A lone tryptophan, the only one in its chain, marks the site considered here on a TGS domain-containing protein. It sits in a strand, near a lysine-rich loop and a second, largely polar loop. The binder was a nanobody.

Target sequence: MRQSIFHFLDIIRTYSKVPGKKPEFNNPFALKKGTTVSEMARAVHKDFVEKFKYARVWRKDSLYQGQSVNRDFVLEDGDVVELHI

Starting nanobody: QVQLVESGGGLVQAGGSLRLSCAASGSILSILHGGWYRQAPGKQRELVAAITSSGRTDYADSVKGRFTISRDNAKNTVYLQMNSLKPGDTAVYYCNLALLTEYDIGLYWGQGTQVTVSS

Here is the predicted structure of the unmutated complex.
């Protein structure tokens, strides 16, 4: 019973962003906690996982905004991801 | 369009103080992050201080206790108060802001301001 309530902590919401444009806050991706950038790229489009070159990540209250990240970068709730194909 | 205006640099004797300012102009909705970097001749650019949207800060070990980063959101400005300056603080200082604008979210750099600390 308590464990079932804590299952909501396994879901994060992330947002995509086109380079040079505002984040798409109205179109969240509901992802499993621990999801990587490359796994989100697949959720955006099935072919992006292999075409993916790099991403920039914008994270709430981060000391490091817009950093370039690799495929294995672990996403957190609220992340804005700018994919570069 | 966004412009960053840096000010407050110059020549100062060791032990003195300077206050750097970095003001963002244009259609700014918010500053998500502010930072100050420095680069001495022949050296790589290094982070000096950073401040988040909630006001959390981090500092390079070489400046802790002497430098304070702060922000004024109403003026879209980030400050670096530099106290107890040493000759080793001599560098070009660059403001780096992560800005949310009407049109984009992006990283913006200032042109740099020289700080020279004489013995």
């Amino acid at each position: 019973m308590r464990q079932s309530i804590f299952h909501f902590l396994d879901i994060i919401r992330t947002y995509s962003k086109v380079p040079g444009k505002k984040p798409e806050f109205n179109n969240p991706f509901a992802l499993k906690k621990g999801t990587t950038v490359s796994e989100m790229a697949r959720a955006v489009h099935k072919d992006f996982v292999e075409k993916f070159k790099y991403a920039r990540v914008w994270r709430k209250d981060s000391l490091y905004q817009g950093q370039s990240v690799n495929r294995d970068f672990v996403l957190e709730d609220g992340d804005v991801v700018e994919l570069h194909i | 369009q966004v412009q960053l205006v840096e000010s407050g640099g110059g020549l100062v004797q060791a032990g003195g103080s300077l206050r750097l300012s970095c003001a963002a102009s244009g259609s700014i909705l918010s500053i998500l992050h502010g930072g100050w970097y420095r680069q001495a001749p022949g050296k790589q650019r290094e982070l000096v201080a950073a401040i988040t949207s909630s006001g959390r800060t981090d500092y390079a070990d070489s400046v802790k206790g002497r430098f304070t980063i702060s922000r004024d959101n109403a003026k879209n400005t980030v400050y670096l108060q530099m106290n107890s300056l040493k000759p080793g603080d001599t560098a070009v200082y660059y403001c780096n802001l992560a800005l949310l604008t009407e049109y984009d979210i992006g990283l913006y750099w200032g042109q740099g301001t020289q700080v020279t600390v004489s013995s």

Every structure was computed, and every change in binding reflects a model's assessment of the interface, with nothing measured. Residues are numbered sequentially along each chain, without an antibody numbering scheme. Each design was built on and compared with the best so far, called the reference.

## Design 1: H33S

The binder's His33, in CDR1, had no contacts to assign, since the starting nanobody could not be placed reliably. I'd call H33S a predicted winner for binding, and it became the reference. A pose emerged with Ser33 just grazing the target's Ser62, Leu63 and Gln65. With so little contact from the serine, the benefit probably came from removing a bulky ring.

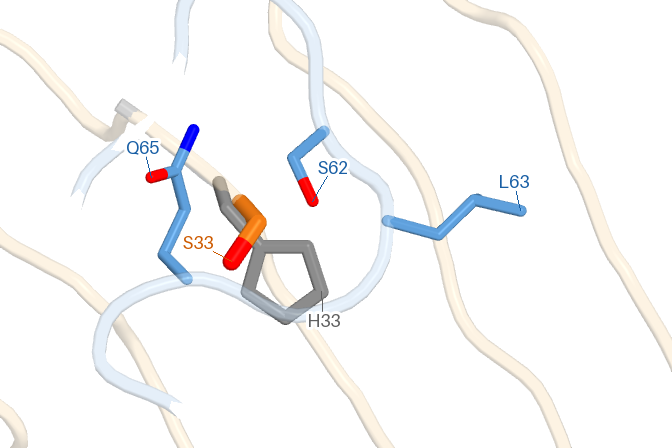
H33S beside the target's Ser62, Leu63 and Gln65, with the old side chain in gray, the new one in orange and target residues in blue. Dashes in these pictures mark polar contacts in a single prediction; the description keeps to bonds found in a majority of the models.

## Design 2: L32N+S54W

In CDR1, Leu32 had rested against the target's Gln65, while Ser54 in CDR2 hydrogen-bonded to the target's Asp61 through both backbone and side chain. With L32N+S54W, recognition was predicted to deteriorate sharply, and the pair was dropped. No reliable pose remained. Asparagine offers less nonpolar surface and tryptophan replaces a small hydroxyl with a large ring, so either could have been responsible.

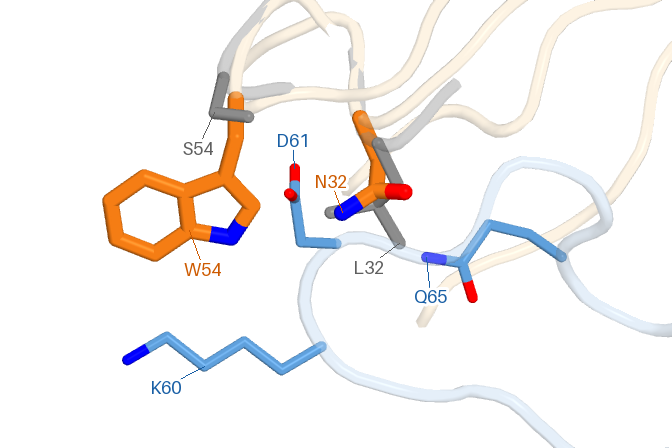
L32N+S54W laid onto the reference pose, with the target's Lys60, Asp61 and Gln65.

## Design 3: S33I

Ser33 had only brushed the target's Ser62, Leu63 and Gln65. S33I likely disfavored complex formation, by a large predicted margin, and serine stayed. The model could no longer settle on a pose. As with histidine, the simplest reading was that a larger side chain did not fit against this loop.

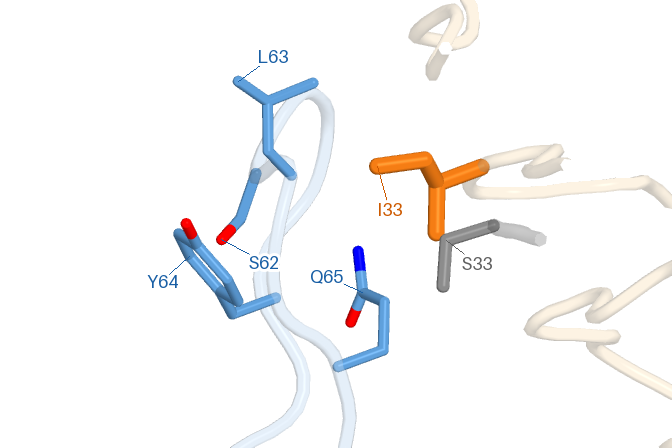
S33I with the target's Ser62, Leu63, Tyr64 and Gln65.

## Design 4: L107M

Leu107, in CDR3, had lain against the target's Trp58 and Gly66. Relative to the reference, L107M left the predicted association about the same and was not kept. Methionine touched Trp58 and Gln65, while contacts elsewhere were both gained and lost. One flexible nonpolar side chain apparently covered the tryptophan about as well as another.

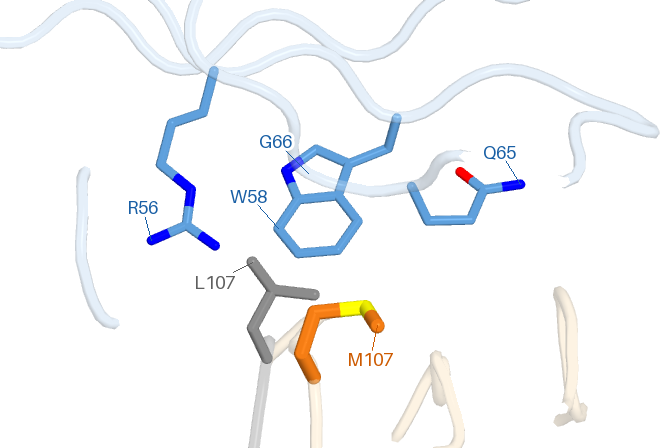
L107M with the target's Arg56, Trp58, Gln65 and Gly66.

## Design 5: T52S

Thr52, in CDR2, had hydrogen-bonded to the target's Asp61 and nestled against it and Leu63. I'd count T52S a winner for modelled binding, and it was carried forward. Serine preserved those contacts. Elsewhere, Ser33 gained a hydrogen bond to the target's Gln65 backbone and Ala50 met its Tyr64, although the binder's Asp58 left Leu63. Shedding a methyl while keeping the hydroxyl may have let the loops settle together.

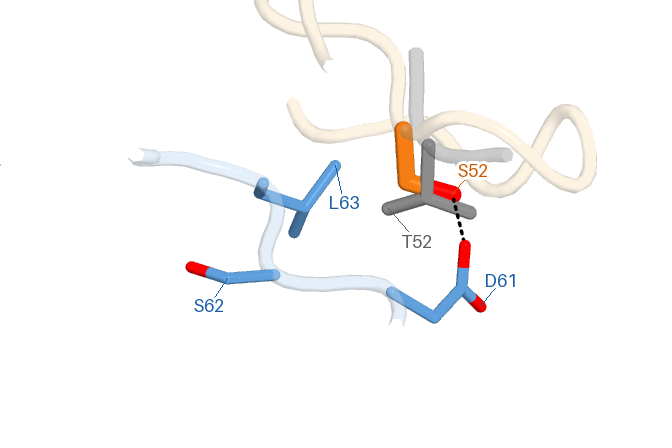
T52S with the target's Asp61, Ser62 and Leu63.

## Design 6: A98L

Ala98, in CDR3, had sat against the target's Gln65. Once A98L was made, predicted recognition deteriorated greatly, so alanine remained. The variant had no dependable pose. A methyl group already reached the target here, and three more carbons probably crowded it.

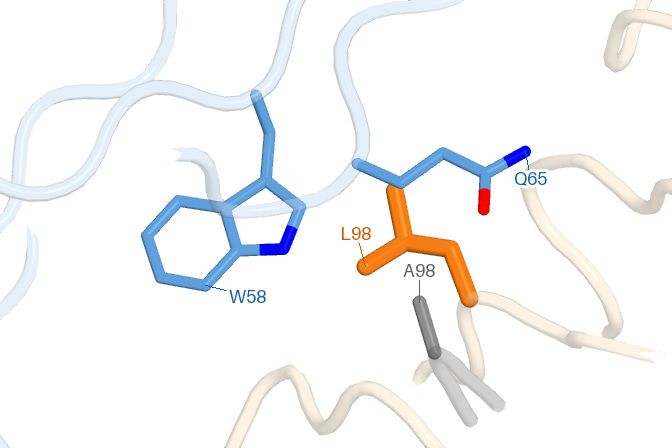
A98L with the target's Trp58 and Gln65.

## Design 7: E102D

Glu102, in CDR3, had made only glancing contact with the target's Lys22. E102D likely left complex formation unaffected in the model, and it was not adopted. Asp102 hydrogen-bonded to Lys22 through its backbone, while Ser33 lost its bond to Gln65. A backbone contact needs no particular side chain, which may explain why the acid's length mattered little.

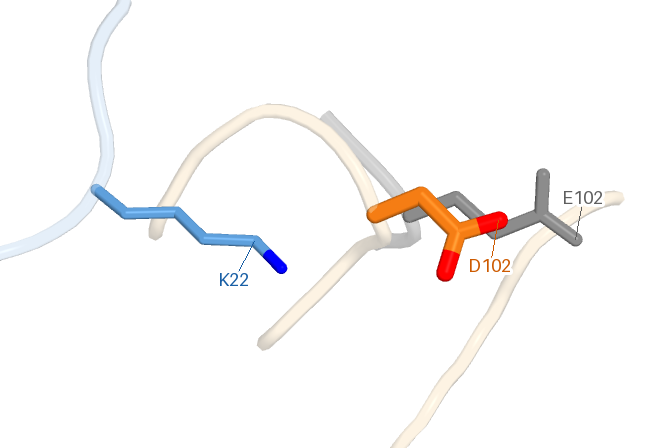
E102D with the target's Lys22.

## Design 8: S33A

Ser33 now leaned on the target's Gln65 and hydrogen-bonded to its backbone. Against the reference, S33A did not appreciably alter the computed association, and serine was retained. Alanine still touched Gln65, and the binder's Tyr103 gained a backbone-to-backbone hydrogen bond with the target's Lys22. The hydroxyl seemed dispensable, pointing to small size as the main requirement.

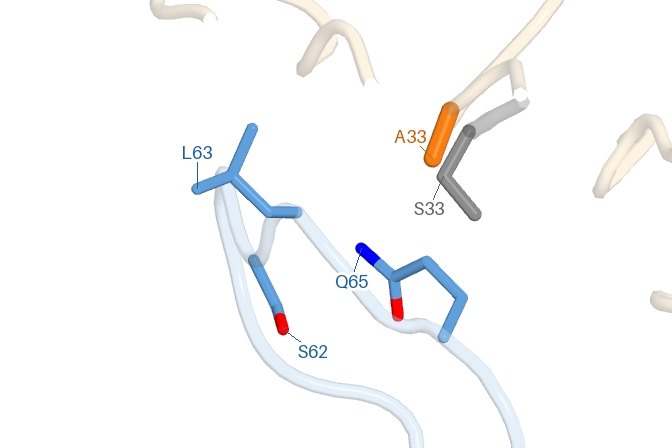
S33A with the target's Ser62, Leu63 and Gln65.

## Design 9: L32M

Leu32 had been in contact with the target's Gln65. I'd call L32M a winner for predicted binding, and it joined the reference. Methionine kept that contact and Tyr103 gained the backbone bond to the target's Lys22, while Ser33 drew away from Gln65 and Ala50 from Leu63. An unbranched chain may have fitted more comfortably, but the contacts did not clearly explain the gain.

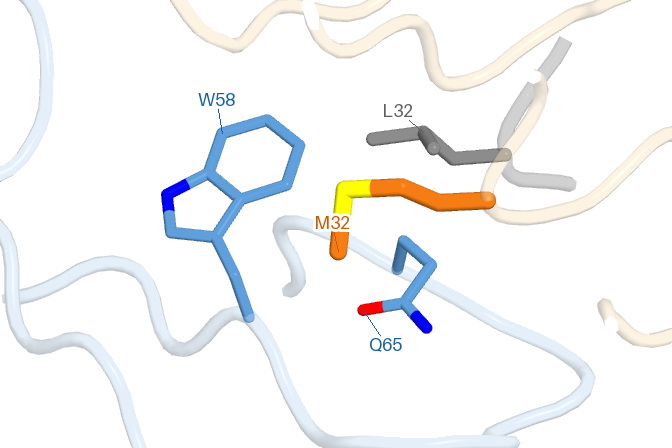
L32M with the target's Trp58 and Gln65.

## Design 10: L107Q

Leu107 had covered part of the target's Trp58. With L107Q, recognition was expected to continue essentially unaltered, and leucine stayed. Glutamine gave up the ring contact and hydrogen-bonded to the backbone of the target's Gln65. Together with the methionine result, this suggested a tolerant position where a polar contact could substitute for a nonpolar one.

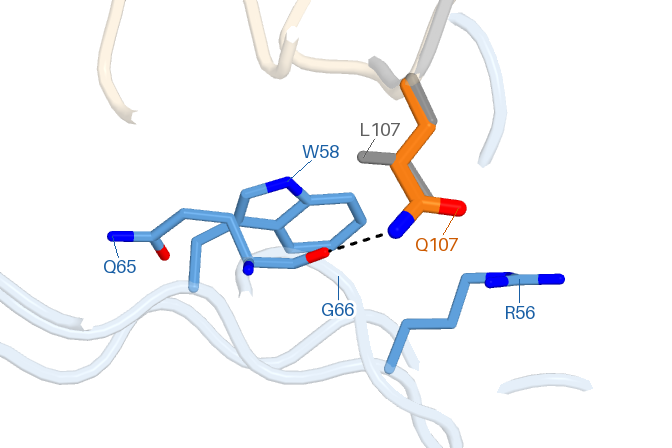
L107Q with the target's Arg56, Trp58, Gln65 and Gly66.

## Design 11: S52N

Ser52 had hydrogen-bonded to the target's Asp61 and fitted against it and Leu63. S52N likely disfavored the modelled complex and was set aside. Asparagine bonded to the backbone of Asp61 instead, and the binder's Arg56 reached Leu63, but Ser53 lost its backbone bond to Asp61 and Ser54 lost both of its bonds. The larger amide probably displaced the aspartate from its cradle of serines, consistent with serine also outperforming threonine.

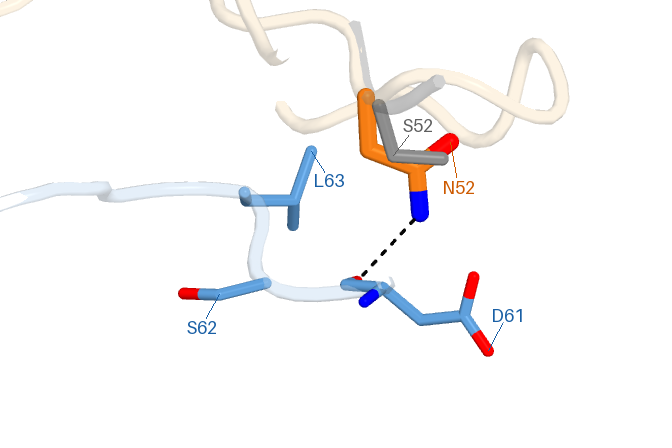
S52N with the target's Asp61, Ser62 and Leu63.

## Design 12: S33G

In this reference, Ser33 only skimmed the target's Ser62, Leu63 and Gln65. By comparison, S33G weakened the predicted association and was discarded. Glycine made no lasting contact with the target. Small evidently had a limit: the beta carbon shared by serine and alanine may fill a little space or restrain CDR1.

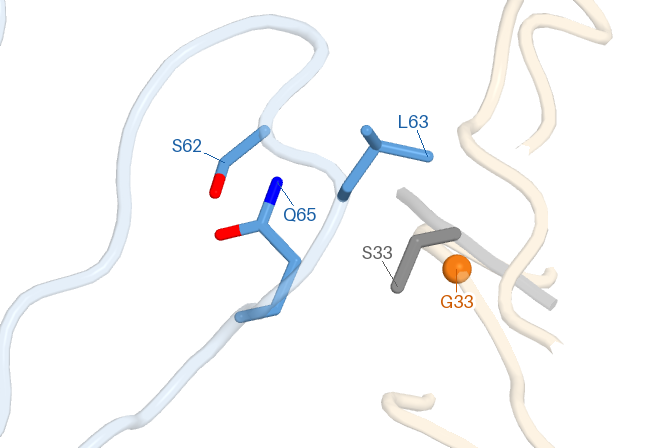
S33G with the target's Ser62, Leu63 and Gln65.

## Design 13: R56A

The binder's Arg56, in CDR2, had formed a salt bridge with the target's Asp61 and a hydrogen bond to its backbone. I'd call R56A a predicted loser for binding, so arginine stayed. Alanine scarcely reached the target's Leu63 and replaced neither interaction. The loss probably reflected how well a long, positive side chain complemented the aspartate.

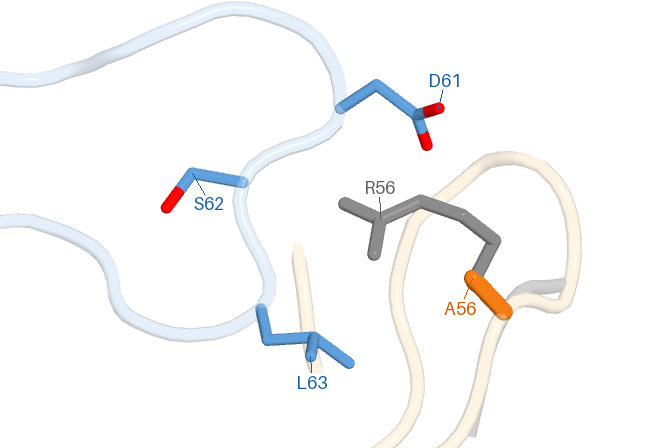
The binder's R56A with the target's Asp61, Ser62 and Leu63.

## Design 14: A50D+D104I

Ala50, in CDR2, had touched the target's Tyr64. Asp104, in CDR3, had formed a salt bridge with the target's Lys17 and lain against Gly20, though close to the like-charged Glu82. With A50D+D104I, computed recognition deteriorated severely, and neither change was kept. No trustworthy pose was found. Putting a charge against an aromatic ring and removing a salt bridge were both plausible causes, and this design could not separate them.

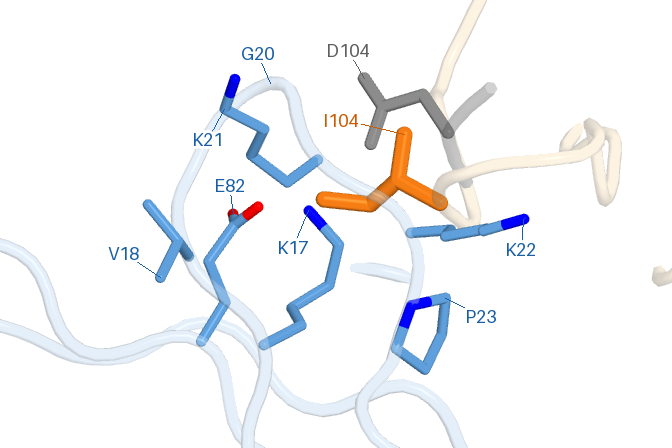
D104I from A50D+D104I, laid onto the reference pose, with target residues including Lys17, Gly20, Lys21 and Glu82.

## Design 15: L100M+G106D

Within CDR3, Leu100 had no persistent target contact and Gly106 only grazed the target's Trp58. L100M+G106D likely favored complex formation in the model, and both changes entered the reference. Asp106 formed a salt bridge with the target's Arg56, Asp104 gained contact with the target's Lys21, and Met100 still had no regular partner. The new charge pair was the most plausible explanation, but neither change was tested alone.

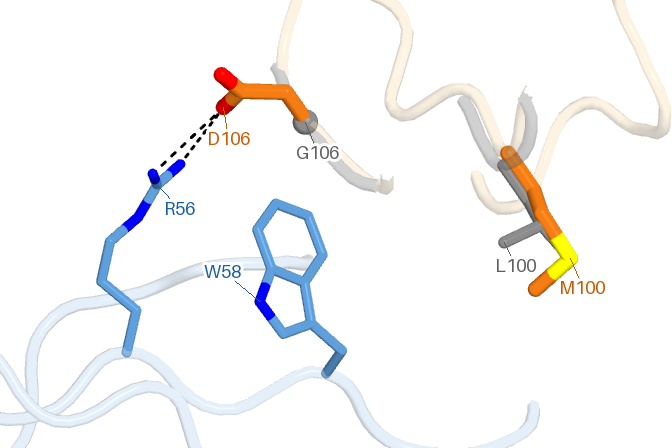
L100M+G106D with the target's Arg56 and Trp58.

## Design 16: D104V

Asp104 had paired with the target's Lys17 and rested along Gly20 and Lys21. Relative to the reference, D104V weakened the predicted association and was not kept. Valine maintained the Gly20 and Lys21 contacts, and Ser33 regained contact with Gln65, but the salt bridge was gone. Charge therefore seemed to matter here, as might also have been true for isoleucine in design 14.

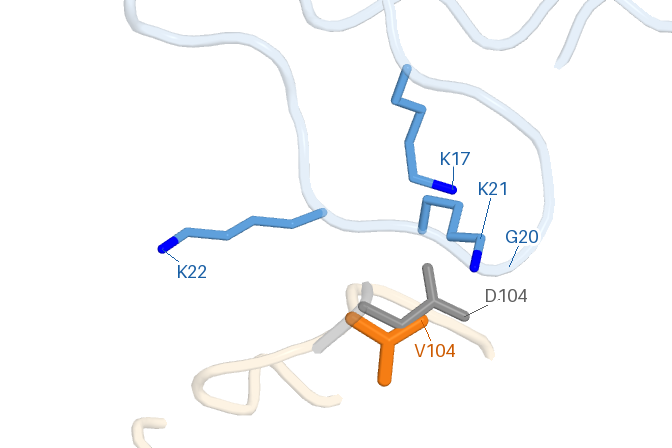
D104V with the target's Lys17, Gly20, Lys21 and Lys22.

## The final design

Design 15 was the best overall, carrying L32M+H33S+T52S+L100M+G106D. Its predicted binding was far better than the start's, with a confidently modelled interface.

Final nanobody: QVQLVESGGGLVQAGGSLRLSCAASGSILSIMSGGWYRQAPGKQRELVAAISSSGRTDYADSVKGRFTISRDNAKNTVYLQMNSLKPGDTAVYYCNLALMTEYDIDLYWGQGTQVTVSS

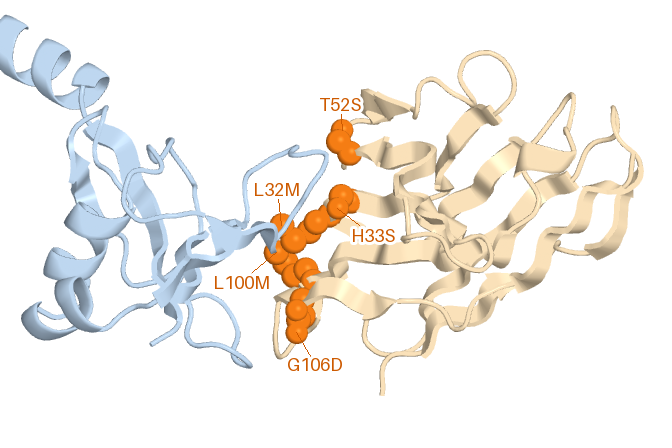
The whole final complex, with the target in pale blue, the binder in pale orange and side chains that differ from the start as orange spheres.

## What this target wants

The predictions favored surrounding the target's Asp61 with hydrogen bonds from the binder's Ser52, Ser53 and Ser54, backed by the charge of its Arg56. Serine suited position 52 better than threonine or asparagine.

Near the target's Gln65, they favored methionine at binder position 32, alanine at 98, and serine or alanine at 33. The target's Tyr64 rested against the binder's Ala50 and framework Leu47 and hydrogen-bonded to its Asp58, though none of these was changed alone.

In CDR3, the favored arrangement set acids opposite the target's basic residues: Asp104 facing Lys17 and, with less direct evidence, Asp106 facing the target's Arg56. The binder's Tyr103 backbone bonded to the target's Lys22, Ile105 lay against Pro23 and Trp58, and Leu107 also covered Trp58. Positions 102 and 107 tolerated the changes tried.

The predictions argued against bulk at binder positions 33 and 98, glycine at 33, and removing the charge at 56 or 104. They also strongly disfavored L32N+S54W and A50D+D104I, each as a pair.